# Minibinder changes against an Actinomycetes NADPH:quinone reductase

The binder covered a surface of strands, short helices and loops on an NADPH:quinone reductase from Actinomycetes, including a tryptophan-bearing loop near the end of the target chain. All structures and binding effects here were computed rather than measured, and may be mistaken.

Target sequence: MRAVIQNSFGGPEVLRTVETERPTPLAAEVLVRVHASAVNPVDVAVRSGAFPLLGEPPFGVGWDISGVVEEAGPGARFAVGEEVYGMPFFPRAATGYADYVAVPSRQVARKPASLDHVHAAALPSPRSPRGRAWWTRPGSVRATAS

Starting binder: SPEGVEALREVARDIRAARPPPDEPVTVGMEFDSVDEMLELLKEAGRQFELMPHVNLEVVFIDRSALPHQ

Predicted starting complex, target first:
């Protein structure tokens, strides 16, 4: 699988993709096929060394993920095919910028319709001029749809 | 990809022009085709955070292969 890592602190240029083995989930873990991942200013501060949360490189980056359970270890709380999201392992490294992440199933939750709403709200007519990017204010996202 | 990076720059320019208040969350959605392309977009997002440090900004990268019509 492909994953994003860094071998040193610095600017954006320190990030690199690597080919690595697809993880195998342990007991009570799930392997998540990553469908979406997020980046915020904390991730940039960790990369630059301004906030050395993960200690010294090398480490994988990214925590905020959503996706589908590809494989479930014994006693995992989710079945294959369930949609999940979370910030697994925070503040420890998660390597969320990757094709797959193996995580403790108690550190993710069932993906709410609001995550689908952010994606759907971001795809309306205004995205046509950009093609692949849009922006929105999440004030329209409900806390629950049930 | 040059198209993805330019789309992100255009959205970032529009956000800066709108001058959202620092307590209002702003979410950017950004589609990608591979982890290698996501890396390029991650680098650009980092540059955009430096250009607007007072905006409460998050960039969400969405794998295009995971979209509902696949």
């Amino acid at each position: 699988m492909r994953a994003v890592i860094q071998n040193s602190f610095g600017g954006p240029e320190v990030l690199r993709t690597v080919e690595t083995e697809r993880p195998t989930p342990l007991a009570a873990e799930v392997l998540v096929r990553v469908h979406a991942s997020a980046v915020n200013p904390v991730d940039v501060a960790v990369r630059s060394g301004a906030f050395p949360l993960l200690g010294e490189p090398p480490f994988g980056v990214g925590w905020d993920i959503s996706g589908v359970v590809e494989e479930a270890g014994p006693g995992a709380r989710f079945a294959v095919g369930e949609e999940v999201y979370g910030m697994p392992f925070f503040p420890r490294a998660a390597t969320g910028y990757a094709d797959y992440v193996a995580v403790p199933s108690r550190q993710v939750a069932r993906k709410p319709a609001s995550l689908d709403h952010v994606h759907a709200a971001a795809l309306p007519s205004p995205r046509s001029p950009r093609g692949r990017a849009w922006w929105t204010r999440p004030g329209s996202v409900r806390a629950t749809a049930s | 990809s040059p198209e993805g990076v330019e789309a992100l720059r255009e959205v970032a320019r529009d956000i800066r022009a709108a001058r959202p208040p620092p307590d209002e969350p702003v979410t950017v959605g950004m589609e990608f085709d591979s982890v290698d392309e996501m890396l390029e977009l991650l680098k650009e997002a980092g540059r955009q955070f430096e250009l607007m440090p007072h905006v409460n900004l998050e960039v969400v990268f969405i794998d295009r292969s995971a979209l509902p019509h696949q």

The 70-residue binder laid its first helix and first strand against target R130 through P138. Its second helix reached from target R2 and T17 across to V39 and V44, and its second strand paired with the target strand running from H35 to V39. Each design changed one binder residue in the current lead, initially the starting binder.

## R64->Y

R64->Y was predicted to weaken binding. The binder's loop arginine had rested against target R132 despite their like charges. Tyrosine removed that pairing, but this design could not be placed reliably on the target, so its contacts offered no explanation.

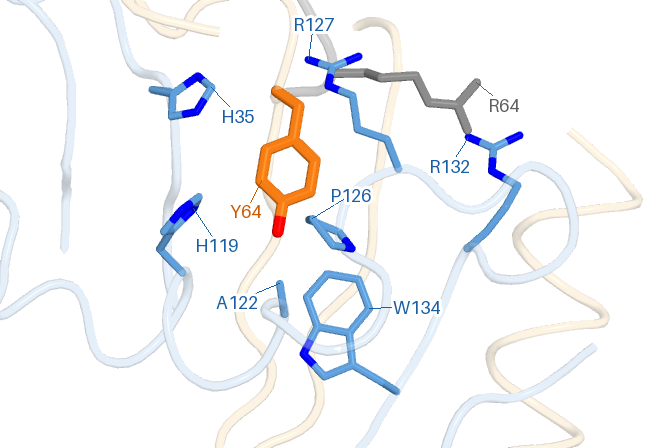
R64->Y, with the old side chain gray, the new one orange and target residues, including R127, R132 and W134, blue. Only one of the repeated predictions is pictured each time, with dashes for its possible hydrogen bonds; the description keeps to bonds found in a majority of the models.

## M30->V

Predicted affinity increased with M30->V, and this design became the current lead. In the binder's first strand, methionine had touched target R132 and A133, whereas valine touched only A133. Binder A7 now reached both, and binder E3 formed a salt bridge with R132, although S1 and E31 lost polar contacts. The shorter, strand-favoring valine may have left room for the first helix to settle closer.

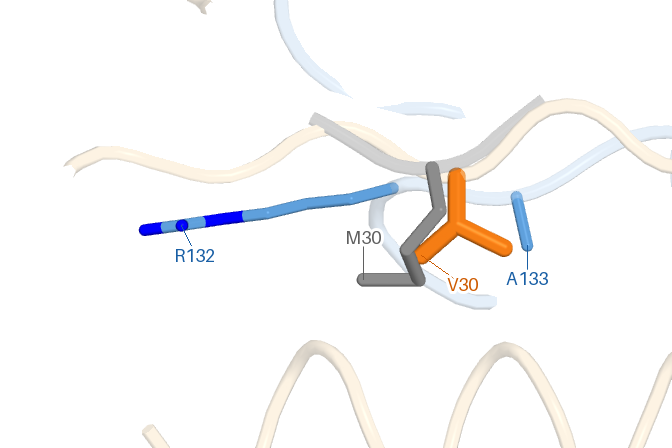
M30->V beside target R132 and A133.

## L42->V

With L42->V, predicted affinity decreased. Leucine in the binder's second helix had contacted target V4, V39 and Y97. Valine kept Y97 and picked up target L15 but lost the other two. Shorter and less suited to a helix, it probably filled this hydrophobic patch less well.

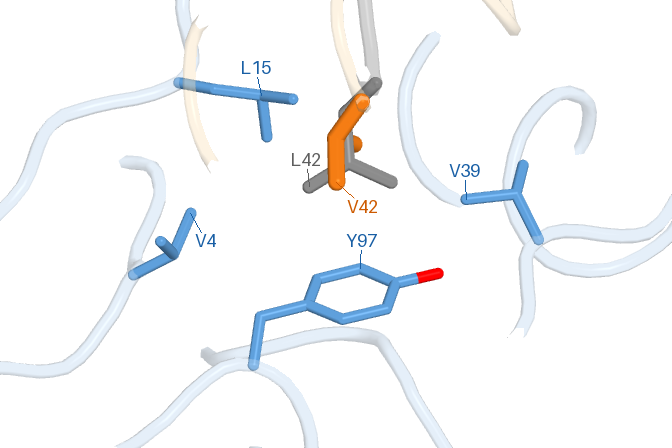
L42->V among target V4, L15, V39 and Y97.

## D36->T

D36->T was predicted to weaken binding. The aspartate, early in the binder's second helix, had made a salt bridge with target R2 and a hydrogen bond with target T17. Neutral threonine only grazed them, suggesting that the carboxylate anchored this end of the helix.

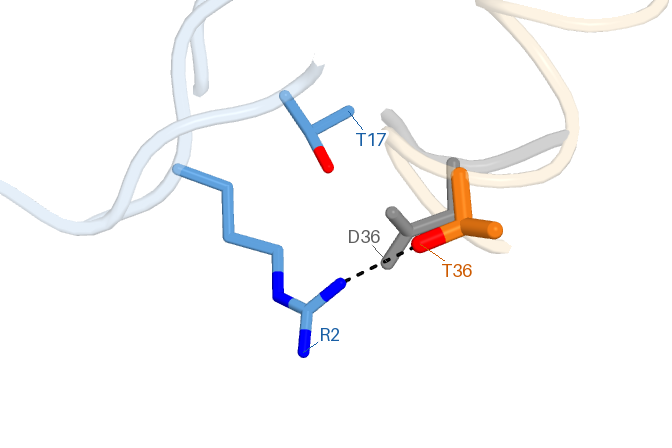
D36->T beside target R2 and T17.

## L42->A

Predicted affinity decreased with L42->A. Of leucine's partners, target V4, V39 and Y97, alanine retained only Y97. Binder F61 also came to touch Y97, but apparently could not make up for the missing hydrophobic bulk.

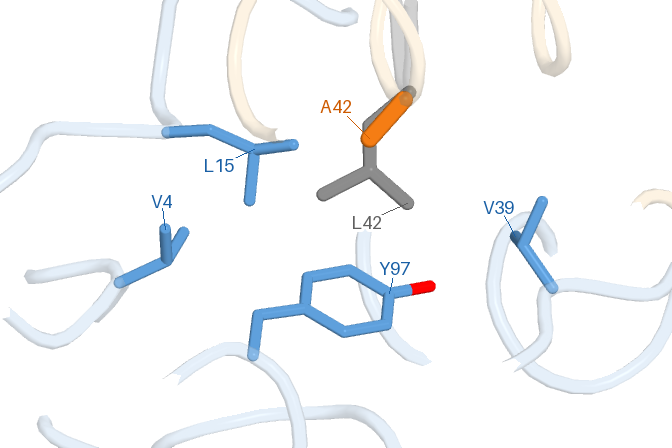
L42->A with target V4, L15, V39 and Y97.

## D14->A

D14->A left predicted affinity about the same, and the current lead stayed. The aspartate in the binder's first helix had only skimmed target W135 and S146, and alanine skimmed W135 alone. Contacts came and went elsewhere, but this side chain seemed to contribute little.

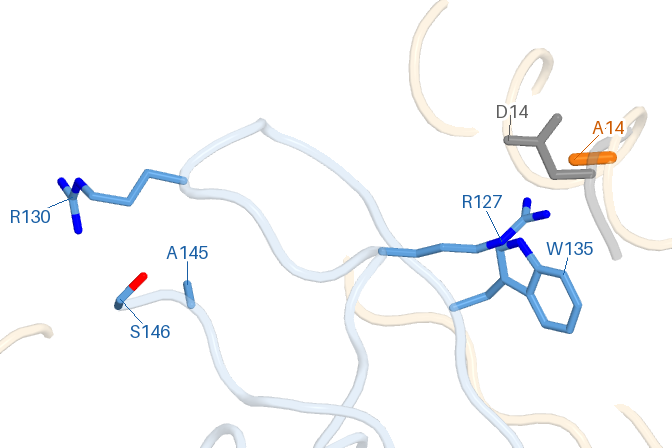
D14->A near target W135 and S146.

## V59->I

Predicted affinity hardly moved with V59->I, which was not kept. Both residues made a backbone hydrogen bond from the binder's second strand to target V39. Both are hydrophobic and branch close to the backbone, so they plausibly supported the strand pairing equally well.

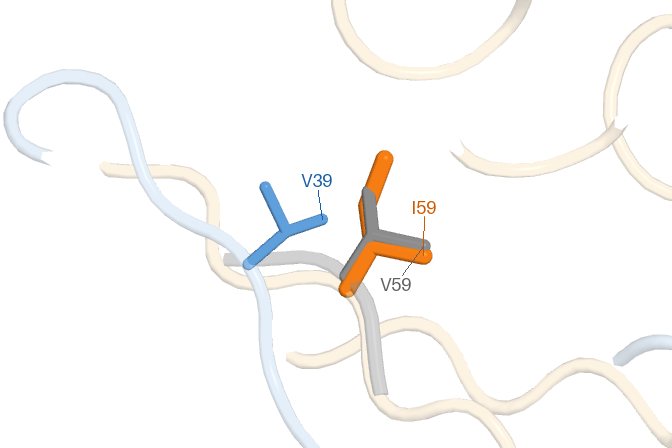
V59->I next to target V39.

## F32->Y

F32->Y was predicted to strengthen binding and joined V30 in the current lead. Phenylalanine in the binder's first strand had brushed target H35, while tyrosine also brushed V34 and R132. A hydroxyl can suit a partly polar rim, but no new hydrogen bond to the target appeared, and these faint contacts did not explain the gain.

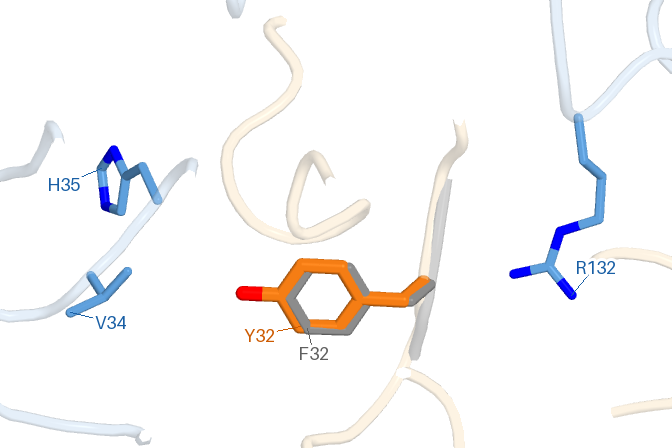
F32->Y near target V34, H35 and R132.

## F49->M

Predicted affinity increased with F49->M, which was carried forward. Late in the binder's second helix, phenylalanine had lain against target V39, N40, P41 and V44, and methionine kept all but V44. Meanwhile, binder L42 traded target V4 for L15, and binder F61 reached target Y97. A flexible chain in place of a rigid ring may have let these neighbors fit better.

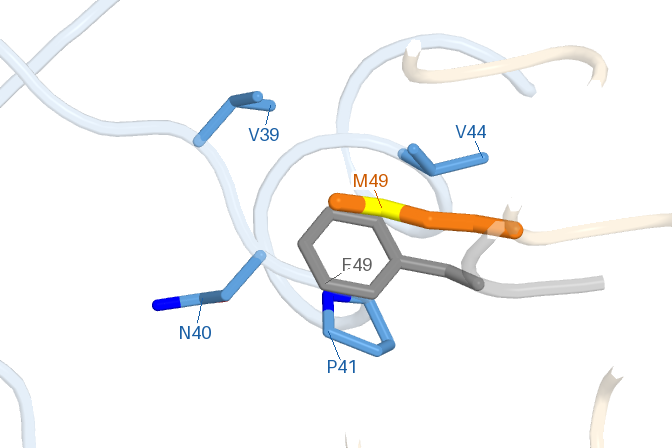
F49->M against target V39, N40, P41 and V44.

## L42->V with Y32 and M49 present

In this background, L42->V was again predicted to weaken binding. Leucine now spanned target L15, V39 and Y97, and valine lost L15. Binder F61 also left Y97, though some contacts formed elsewhere. As with the earlier valine and alanine, the smaller side chain seemed unable to span the patch.

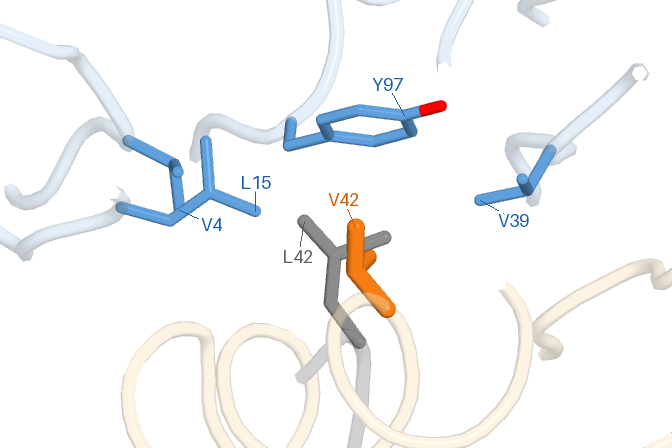
L42->V in the M49 background, with target V4, L15, V39 and Y97.

## D14->E

D14->E made essentially no difference to predicted affinity and was not adopted. The longer glutamate formed a hydrogen bond with target W135, which aspartate had scarcely reached, while binder I62 lost touch with target V118. A hydrogen bond at the rim competes with water, which may be why it added so little.

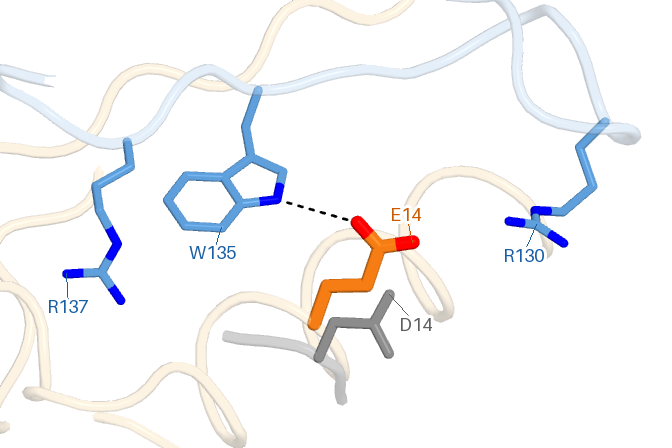
D14->E near target R130, W135 and R137.

## F61->L

Predicted affinity decreased with F61->L. In the binder's second strand, leucine preserved phenylalanine's backbone hydrogen bond to target S37 and its contacts with V39 and Y97. The losses lay farther away, where binder V35 left target A3 and A98, and binder D36 no longer pressed against T17. The larger ring may have helped hold the second helix in position.

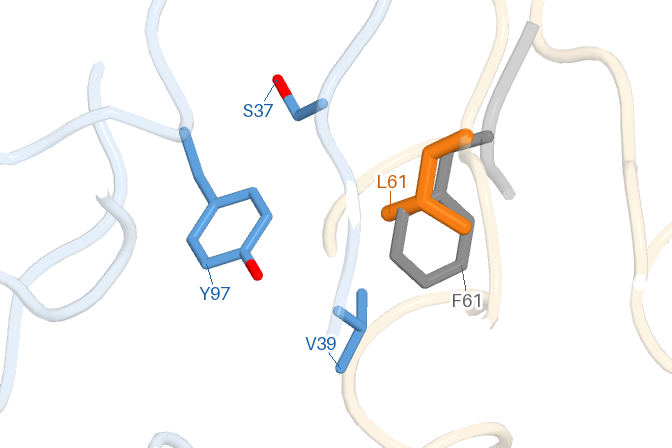
F61->L with target S37, V39 and Y97.

## I15->K

I15->K was predicted to weaken binding. Isoleucine in the binder's first helix had rested on target W135, whereas lysine only glanced off A143. The binder shifted, and its V11 and V26 also lost W135. A charged side chain probably disrupted the hydrophobic cluster around that tryptophan.

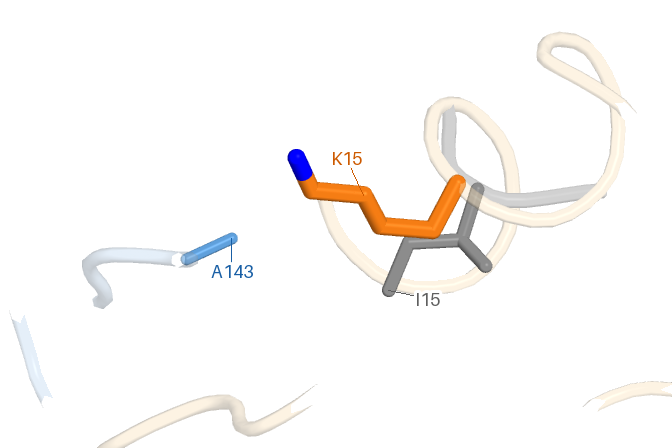
I15->K near target A143, with the old binder laid onto the new pose.

## E24->D

Predicted affinity was largely unchanged by E24->D, so glutamate stayed. This binder loop residue had formed a salt bridge with target R137 in the starting design, but had no lasting target contact in the current lead. Aspartate had none either, leaving little for the shortening to affect.

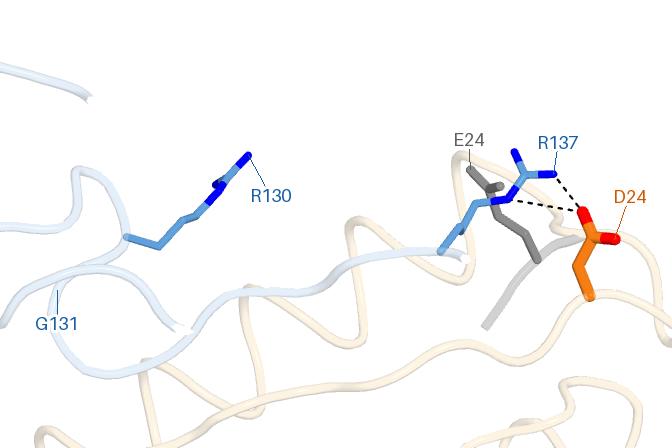
E24->D with target R130, G131 and R137.

## A45->H

With A45->H, predicted affinity decreased. Alanine in the binder's second helix had only just reached target V39. Histidine made fuller contact, but binder L42 and M49 both lost V39, and M49 also lost target N40. The bulky, polar ring appeared to crowd out better-suited neighbors.

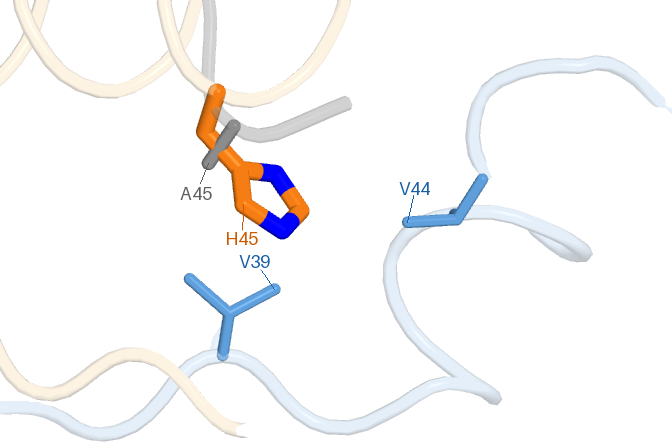
A45->H beside target V39 and V44.

## K43->L

K43->L was predicted to weaken binding greatly. Like lysine, leucine contacted target P12 and L15 from the binder's second helix. Binder E50 lost its salt bridge to target R47, but others formed elsewhere, so the contacts did not account for so large a drop. Lysine's positive charge may have suited the nearby acidic target E13, though no salt bridge between them was seen.

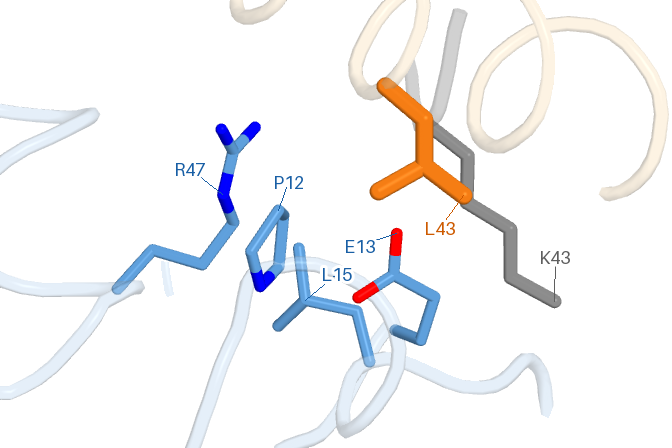
K43->L with target P12, E13, L15 and R47.

## V59->D

Predicted affinity decreased sharply with V59->D. Valine had lain against target V39 as well as hydrogen bonding to its backbone. Aspartate kept no stable target contact, and the binder adopted a different pose. Unlike the tolerated isoleucine, aspartate is charged and a poor strand former, and it probably undid the strand pairing.

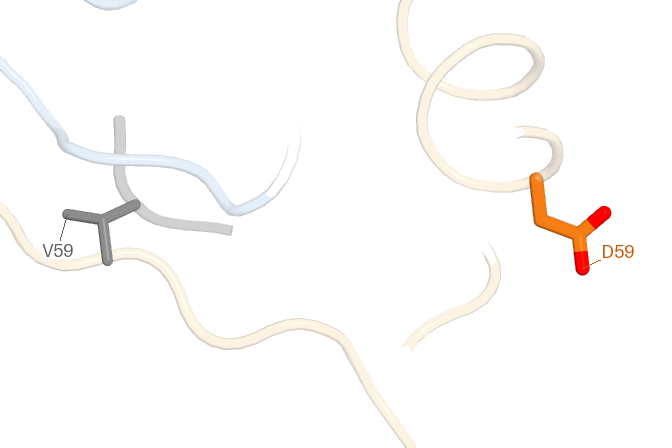
V59->D, with the old binder laid onto the new pose and no target residue close enough to draw.

## The resulting binder

The best design overall carried M30->V, F32->Y and F49->M. Its predicted affinity was far higher than that of the starting binder, and its interface was modelled with confidence.

Final binder: SPEGVEALREVARDIRAARPPPDEPVTVGVEYDSVDEMLELLKEAGRQMELMPHVNLEVVFIDRSALPHQ

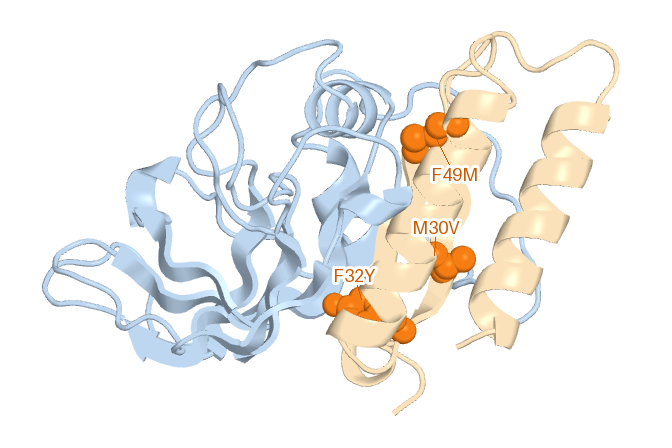
The whole final complex, with the target pale blue, the binder pale orange and the changed side chains as orange spheres.

## What the predictions favored on this target

The predictions favored a binder strand paired with target H35, S37 and V39 through the backbones of binder D63, F61 and V59. Position 59 accepted valine or isoleucine but not aspartate, and position 61 did better with phenylalanine than leucine.

Along the binder's second helix, they favored leucine over smaller residues at 42, against target L15, V39 and Y97. A small alanine at 45 and a flexible methionine at 49 suited the space around V39. Two charged residues were also worth keeping: aspartate at 36 for target R2 and T17, and lysine at 43 beside target P12 and L15. Binder V35, M38 and L39 added hydrophobic contacts but were never varied.

Target W135 was held by binder V11, I15, A18 and V26, with isoleucine favored over lysine at 15. Valine at 30 and tyrosine at 32 were preferred despite slight direct contact, as was arginine over tyrosine at 64, while binder positions 14 and 24 tolerated the changes tried. Overall, the predictions argued against placing charges in the hydrophobic contacts, shrinking L42, crowding target V39, or neutralizing binder D36 or K43.